User: The target is the nitrogen assimilation regulatory protein from Tautonia.

Target sequence: MRTLLSDPEGADASSGNSPPFILLVDDDPTGRQAIACLLLDAGMRCVAVGSGDEALDLCGDRIPRLVITDLCMPGLDGRGLGLRLRARFPTLGLILITAESLDDSQLGELRHTFDDVQRKPVDCVRFLDRVCHLAD

Starting nanobody, numbered sequentially: QVQLQESGGGLVQPGGSLRLSCAASGFTFSLRLMRWYRQAPGEEREFVAFINLSGSIINYADSVKGRFTISRDNGKNTLYLQMNSLKPEDTAVYFCVALNLFYPGSWGQGTQVTVSS

In silico complex, binder last:
């Protein structure tokens, strides 16, 4: 386990450096809120944005420890986002989640870019364990 | 708000066993990563054991591997540490921790374990 987890209460998150974060990307506000709430319940805060382009803009300013993105989004979709992020940040953890029915060949192809690909609704325990592992 | 209460510590002779419990409330225990830490007098806190949500990934410090066993019962909101073959070097206050990613975890008050002849 990496040492990203901090010491007990008393750490000052208001200091000059931005704390590490998870970036959640989903154009559907309901889906975005559901995943964000699941992460919060697990002690895992995130920054959530509604588009691939917003995600790229934010990564130009602050690099997240992990990106979780939906596949189907208007404009820059999750596949395109993943390819761009992998090209610029080769070690950045990338999780794709999708409601789309994908066969094993499609899922296998996506795993060339993404460290994990999961179908909605996610298995909460498996999903959260992967998030913690990859955000490490 | 997260509340953690450790119990099961005490005085034991070398080679003995203790089972620590950590009762959890105020959060969704089944969705939280958990660890045991310990702190001997004058020392920094030392990692002891980790268990993920499913129990499929478990890690131990080298100094306790093979002697200590971490487990969780999500139905009882309780984390356990079974400590066997105890040594004087295991003397410490033991803390359970509910982990948070990128910010401080939530710690219990600790339970004292003393191993001496």
């Amino acid at each position: 386990m990496r040492t990203l987890l901090s010491d007990p209460e008393g750490a000052d998150a208001s200091s000059g450096n931005s704390p590490p974060f998870i970036l959640l990307v989903d154009d559907d506000p309901t889906g975005r809120q559901a995943i964000a709430c699941l992460l919060l319940d697990a002690g895992m805060r995130c920054v959530a944005v509604g588009s691939g382009d917003e995600a790229l803009d934010l990564c130009g300013d602050r690099i997240p420890r992990l990106v979780i993105t939906d596949l189907c989004m208007p404009g820059l979709d999750g596949r395109g986002l993943g390819l761009r992020l992998r090209a610029r940040f080769p070690t950045l953890g990338l999780i794709l989640i999708t409601a789309e029915s994908l066969d094993d060949s499609q899922l296998g192809e996506l795993r060339h870019t993404f460290d994990d690909v999961q179908r909605k609704p996610v298995d909460c325990v498996r999903f959260l364990d992967r998030v913690c592992h990859l955000a490490d | 708000q997260v509340q953690l209460q450790e119990s099961g510590g005490g005085l034991v002779q070398p080679g003995g066993s203790l089972r620590l419990s950590c009762a959890a409330s105020g959060f969704t225990f089944s969705l939280r990563l958990m660890r045991w830490y310990r702190q001997a007098p004058g020392e920094e806190r030392e990692f002891v054991a980790f268990i993920n949500l499913s129990g499929s990934i478990i890690n131990y410090a080298d100094s306790v591997k093979g002697r200590f066993t971490i487990s969780r019962d999500n139905g009882k909101n309780t984390l356990y540490l079974q400590m066997n073959s105890l040594k004087p070097e295991d003397t410490a206050v033991y803390f359970c921790v509910a982990l948070n990613l990128f910010y401080p975890g939530s710690w219990g008050q600790g339970t004292q374990v003393t191993v001496s002849s």

All structures and binding effects here are computed and would need confirming by experiment.

What happens with binder mutations Ser54 to Lys, Leu101 to Val and Pro104 to Trp?

Advisor: The variant ranks lower, so the start remains the running best. Originally, Ser54 hydrogen-bonds to target Asp129, Leu101 lies against target Leu5, Ile22 and Met44, and Pro104 meets target Glu9 and Ala11. The variant cannot be placed reliably, leaving its contacts unknown.

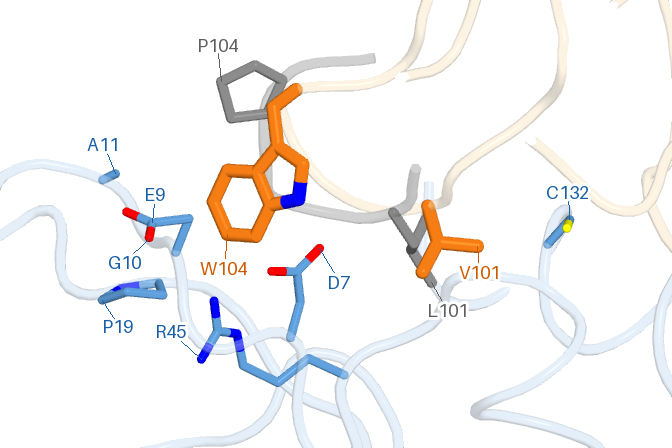
Leu101 to Val and Pro104 to Trp appear with old side chains gray, new ones orange, and target residues including Glu9 and Arg45 blue. The close-ups each come from a single predicted structure, whose polar contacts are dashed; the text follows the consensus of the predictions, so the two can differ.

User: What about Phe50 to Pro, Leu53 to Phe and Phe102 to Tyr?

Advisor: Computed binding goes down, and the start stays. There, Phe50 has no stable contact, Leu53 touches target Val125, Leu128 and Asp129, and Phe102 meets target Leu4, Pro20, Phe21 and Arg65. The new arrangement is uncertain. Proline might disturb the nanobody's strand, but its effect is not isolated.

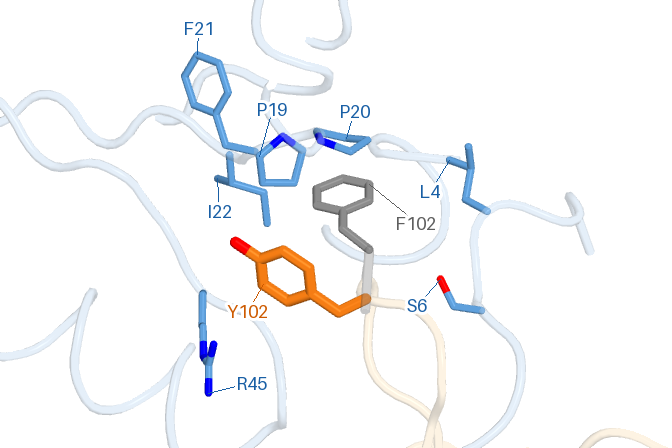
Phe102 to Tyr is overlaid on the earlier pose near target Pro20 and Phe21.

User: And Leu31 to Tyr?

Advisor: This ranks higher and becomes the running best. In CDR1, leucine reaches only target Leu128, whereas tyrosine also reaches Leu38, Ala42, Cys124 and Val125. Its broad ring probably covers this hydrophobic, helical surface more fully.

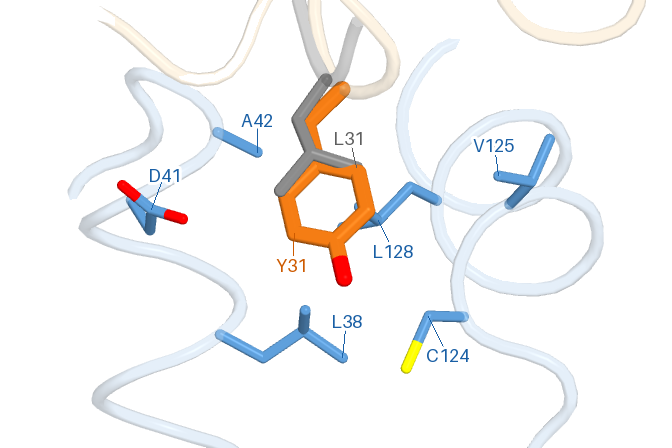
Leu31 to Tyr is shown with target Leu38, Ala42, Val125 and Leu128.

User: How does Pro104 to Tyr fare?

Advisor: It ranks far lower and is dropped. Pro104 has no lasting target contact in the running best, and the variant has no dependable pose, so contacts do not explain the loss. Proline's rigidity may help shape CDR3.

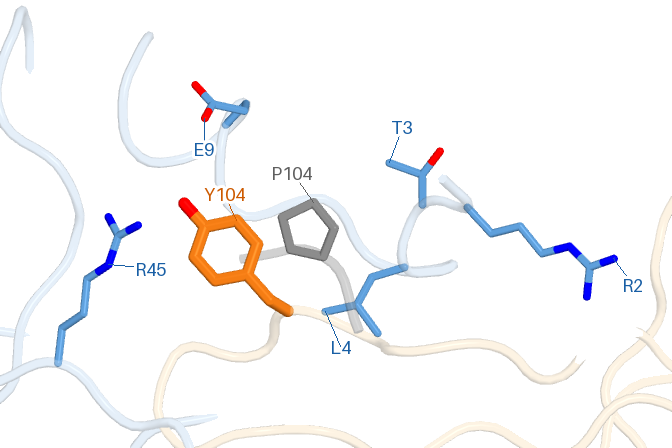
Pro104 to Tyr is laid onto the earlier pose beside target Leu4 and Glu9.

User: What about Leu53 to Ile, Phe102 to Glu and Gly105 to Ile?

Advisor: This step is predicted to be very damaging and is not kept. Beforehand, Leu53 rests on the target helix around Leu128, Phe102 meets target Pro20, Phe21, Ile22 and Arg65, and Gly105 has no regular partner. The new contacts are unresolved. Glutamate plausibly suits that mostly nonpolar patch poorly, though either isoleucine could also contribute.

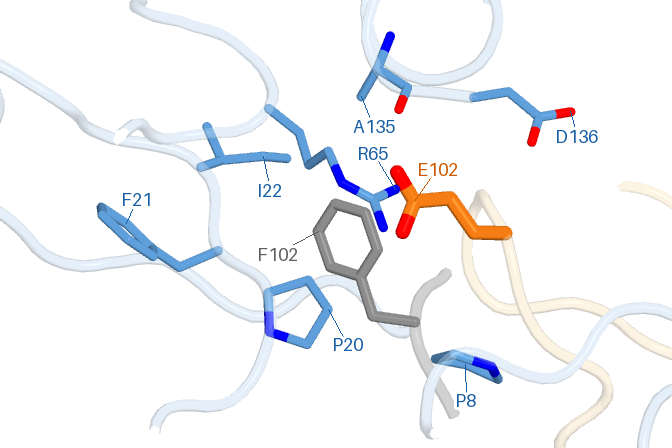
Phe102 to Glu is superimposed on the earlier pose with target Pro20, Phe21 and Arg65.

User: And Leu33 to Tyr, Asn52 to Arg and Pro104 to Tyr?

Advisor: Computed binding goes down sharply, leaving the running best unchanged. In that design, Leu33 touches target Cys132 and Asn52 hydrogen-bonds to target Asp129. No trustworthy pose emerges for the variant. Since Pro104 to Tyr ranks far lower alone, this says little about the other mutations.

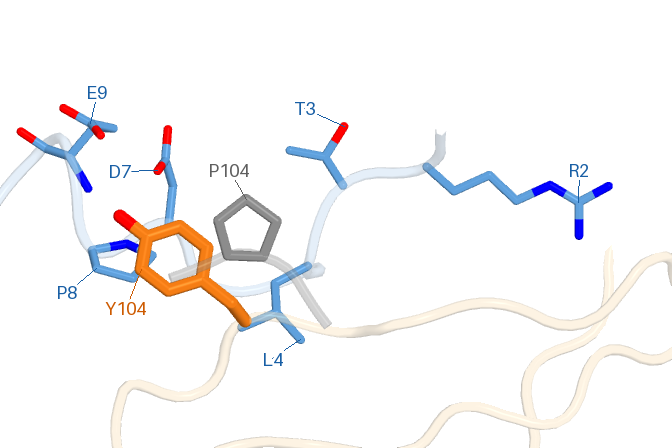
Pro104 to Tyr is drawn on the earlier pose near target Pro8 and Glu9.

User: What follows from Tyr31 to Leu, Leu53 to Phe and Tyr103 to Arg?

Advisor: The combination ranks far lower and is discarded. Its placement is unclear, but reverting position 31 presumably gives up tyrosine's wider coverage. Tyr103 also lies against target Gly43 and Arg45, where another positive charge could be unwelcome.

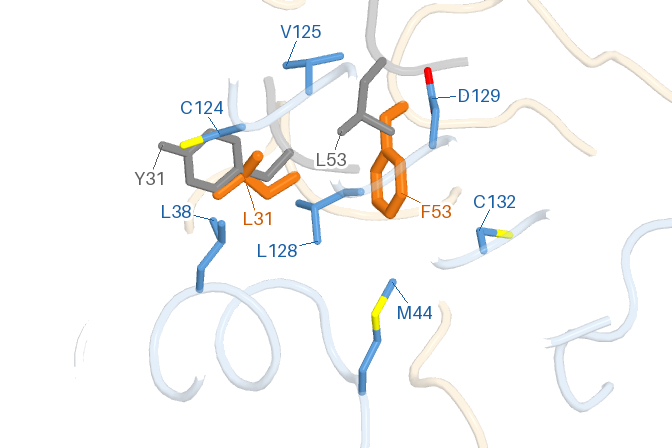
Tyr31 to Leu and Leu53 to Phe appear with target Leu38, Val125 and Leu128.

User: How about Tyr103 to Leu?

Advisor: It is predicted to be advantageous and joins the running best. Leucine gives up tyrosine's contacts with target Gly43 and Arg45 and only grazes Ala11. Elsewhere, binder Arg45 now meets target Glu9, and binder Phe50 meets target Leu4, so the benefit may be indirect.

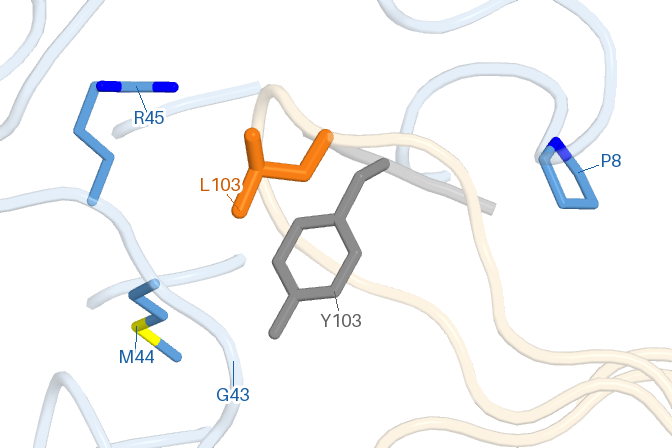
Tyr103 to Leu is shown beside target Gly43, Met44 and Arg45.

User: What does Leu53 to Phe do alone?

Advisor: It ranks lower, so leucine stays. The CDR2 ring keeps target Leu128 and Asp129 and gains Cys132, but contact with Val125 and the backbone hydrogen bond to Asp129 disappear. Packing is also lost between binder Asn52 and target Asp129, and between binder Arg45 and target Glu9. The extra bulk may fit awkwardly in this pose.

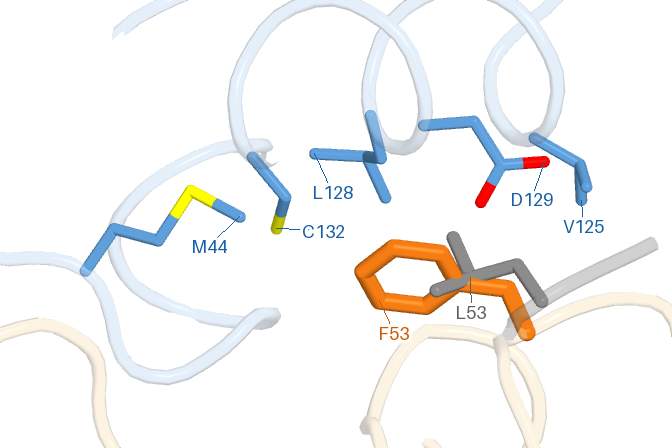
Leu53 to Phe appears with target Val125, Asp129 and Cys132.

User: And Ser30 to Val?

Advisor: Computed binding goes down, and serine is retained. Either side chain merely brushes target Val125. Binder Phe50 loses its contact with target Leu4, but nothing local explains the decline.

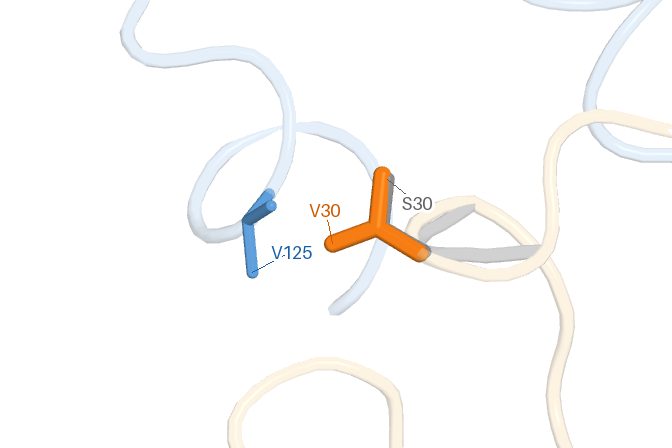
Ser30 to Val is drawn beside target Val125.

User: What about Leu33 to Arg, Leu53 to Phe and Asn100 to Gly?

Advisor: Computed binding goes up greatly, making this the running best. The pose shifts. Arg33 keeps leucine's contact with target Cys132 but not Leu5, Phe53 adds target Cys132 to Val125, Leu128 and Asp129, and Gly100 only skims target Ala42 and Gly43, where asparagine rested against Gly43.

Binder Arg32 gains a hydrogen bond to the target's Asp41 backbone, while binder Leu101 pairs its backbone with target Arg45 and reaches Cys132. Losses include the hydrogen bonds from binder positions 52 and 53 to target Asp129, and the contacts of binder Arg45 and Phe50. Since Phe53 alone ranks lower, its companions may allow a different fit, but no single mutation can take the credit.

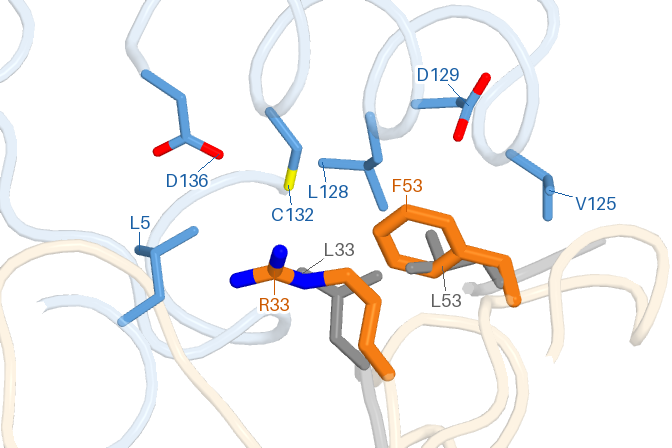
Leu53 to Phe and Leu33 to Arg appear with target Val125, Leu128 and Cys132.

User: How do Phe53 to Leu, Leu101 to Arg and Pro104 to Gln fare?

Advisor: They rank far lower, and none is kept. The model cannot settle on a pose. The step removes Phe53's ring from the target helix, replaces the noncontacting proline, and puts a charge where Leu101 meets target Met44 and Cys132. Burying that charge could be costly.

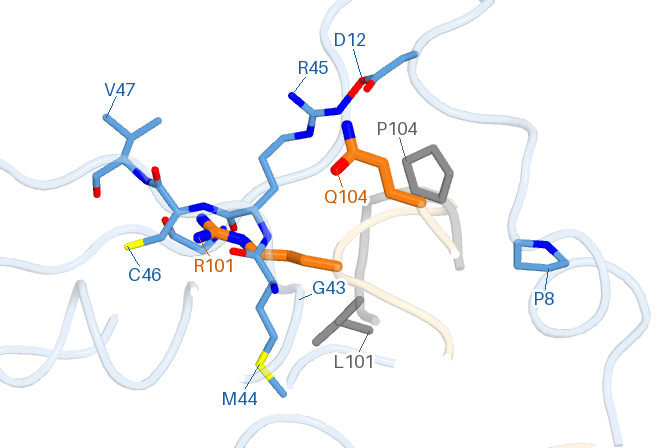
Leu101 to Arg and Pro104 to Gln are overlaid on the earlier pose near target Met44 and Arg45.

User: And Tyr31 to Asn, Leu101 to Tyr and Pro104 to Ile?

Advisor: These are predicted to be highly damaging, so the running best stands. The nanobody docks differently. Asn31 leaves tyrosine's hydrophobic patch and only grazes target Asp129, Arg130 and His133. Tyr101 makes extensive contacts, including target Pro20, Ile22 and Met44, but its backbone pairs with Cys132 and Ala135 instead of Gly43 and Arg45. Position 104 still lacks a steady partner. The new contacts apparently fail to offset the losses.

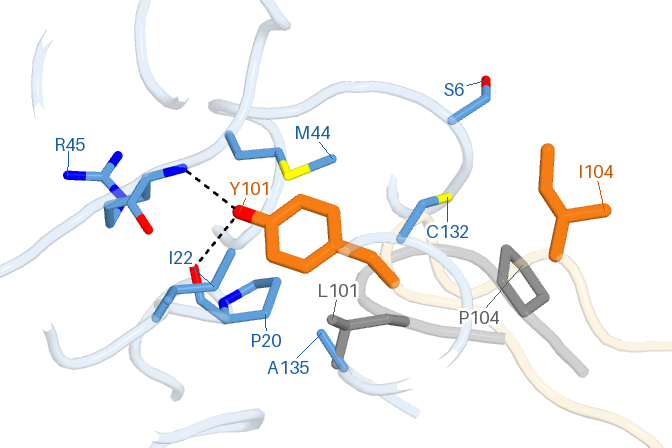
Leu101 to Tyr and Pro104 to Ile appear near target Ile22 and Met44, with the old binder laid onto the new pose.

User: What happens with Leu103 to Phe?

Advisor: Computed binding goes down steeply, and leucine remains. In the running best, Leu103 lies along target Gly43, Met44 and Arg45. Phenylalanine keeps only Arg45, the pose shifts, and binder Leu101 loses its backbone bond to that residue. With tyrosine also ranking below leucine, an aromatic ring may be too bulky here.

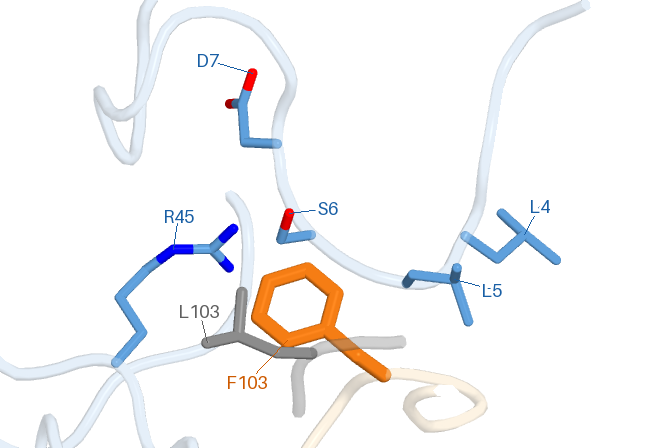
Leu103 to Phe is shown near target Arg45, with the old binder superimposed on the new pose.

User: And Thr28 to Arg?

Advisor: It ranks lower and is not carried forward. Threonine's hydrogen bond to target Asp41 becomes a salt bridge. Pairing the charges may not repay the cost of immobilizing a long side chain and stripping away its water.

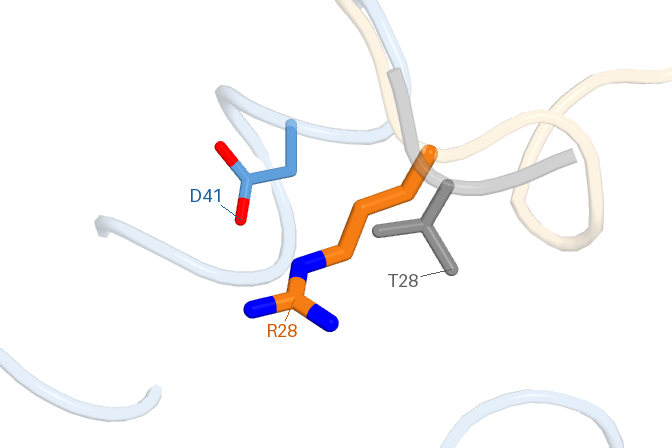
Thr28 to Arg is drawn with target Asp41.

User: Which design is best overall, and what does this target want?

Advisor: The best carries Leu31 to Tyr, Leu33 to Arg, Leu53 to Phe, Asn100 to Gly and Tyr103 to Leu. It ranks far higher than the start, with a confidently predicted interface.

Its sequence: QVQLQESGGGLVQPGGSLRLSCAASGFTFSYRRMRWYRQAPGEEREFVAFINFSGSIINYADSVKGRFTISRDNGKNTLYLQMNSLKPEDTAVYFCVALGLFLPGSWGQGTQVTVSS

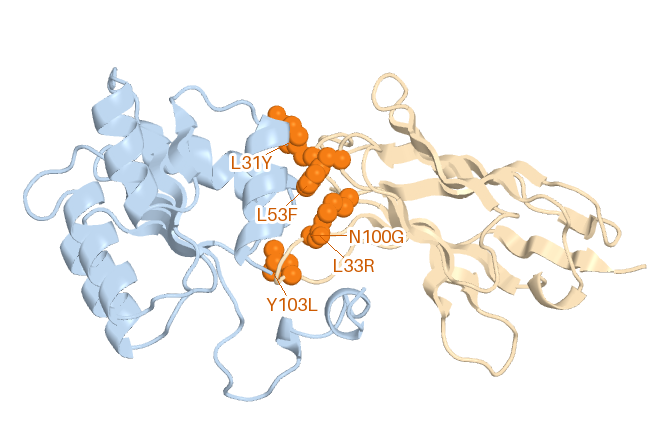
The whole complex shows the target pale blue and the binder pale orange, with side chains that differ from the start as orange spheres.

The predictions favor hydrophobic coverage supported by backbone hydrogen bonds. Against the target helices, that means aromatic Tyr31 over target Leu38, Ala42 and Leu128, with short, polar Thr28 bonding to target Asp41 and Arg32 bonding to the target backbone at Asp41 and Ala42. Binder Phe53 is favored only in the combination with Arg33 and Gly100.

In CDR3, they favor aliphatic Leu101, its backbone paired with target Gly43 and Arg45, aromatic Phe102 against target Pro20, Phe21 and Ile22, and leucine at 103. They disfavor aromatics at binder positions 103 and 104, valine at 30 and arginine at 28. Charges at 101 or 102 also look best avoided, though that evidence comes only from combined mutations.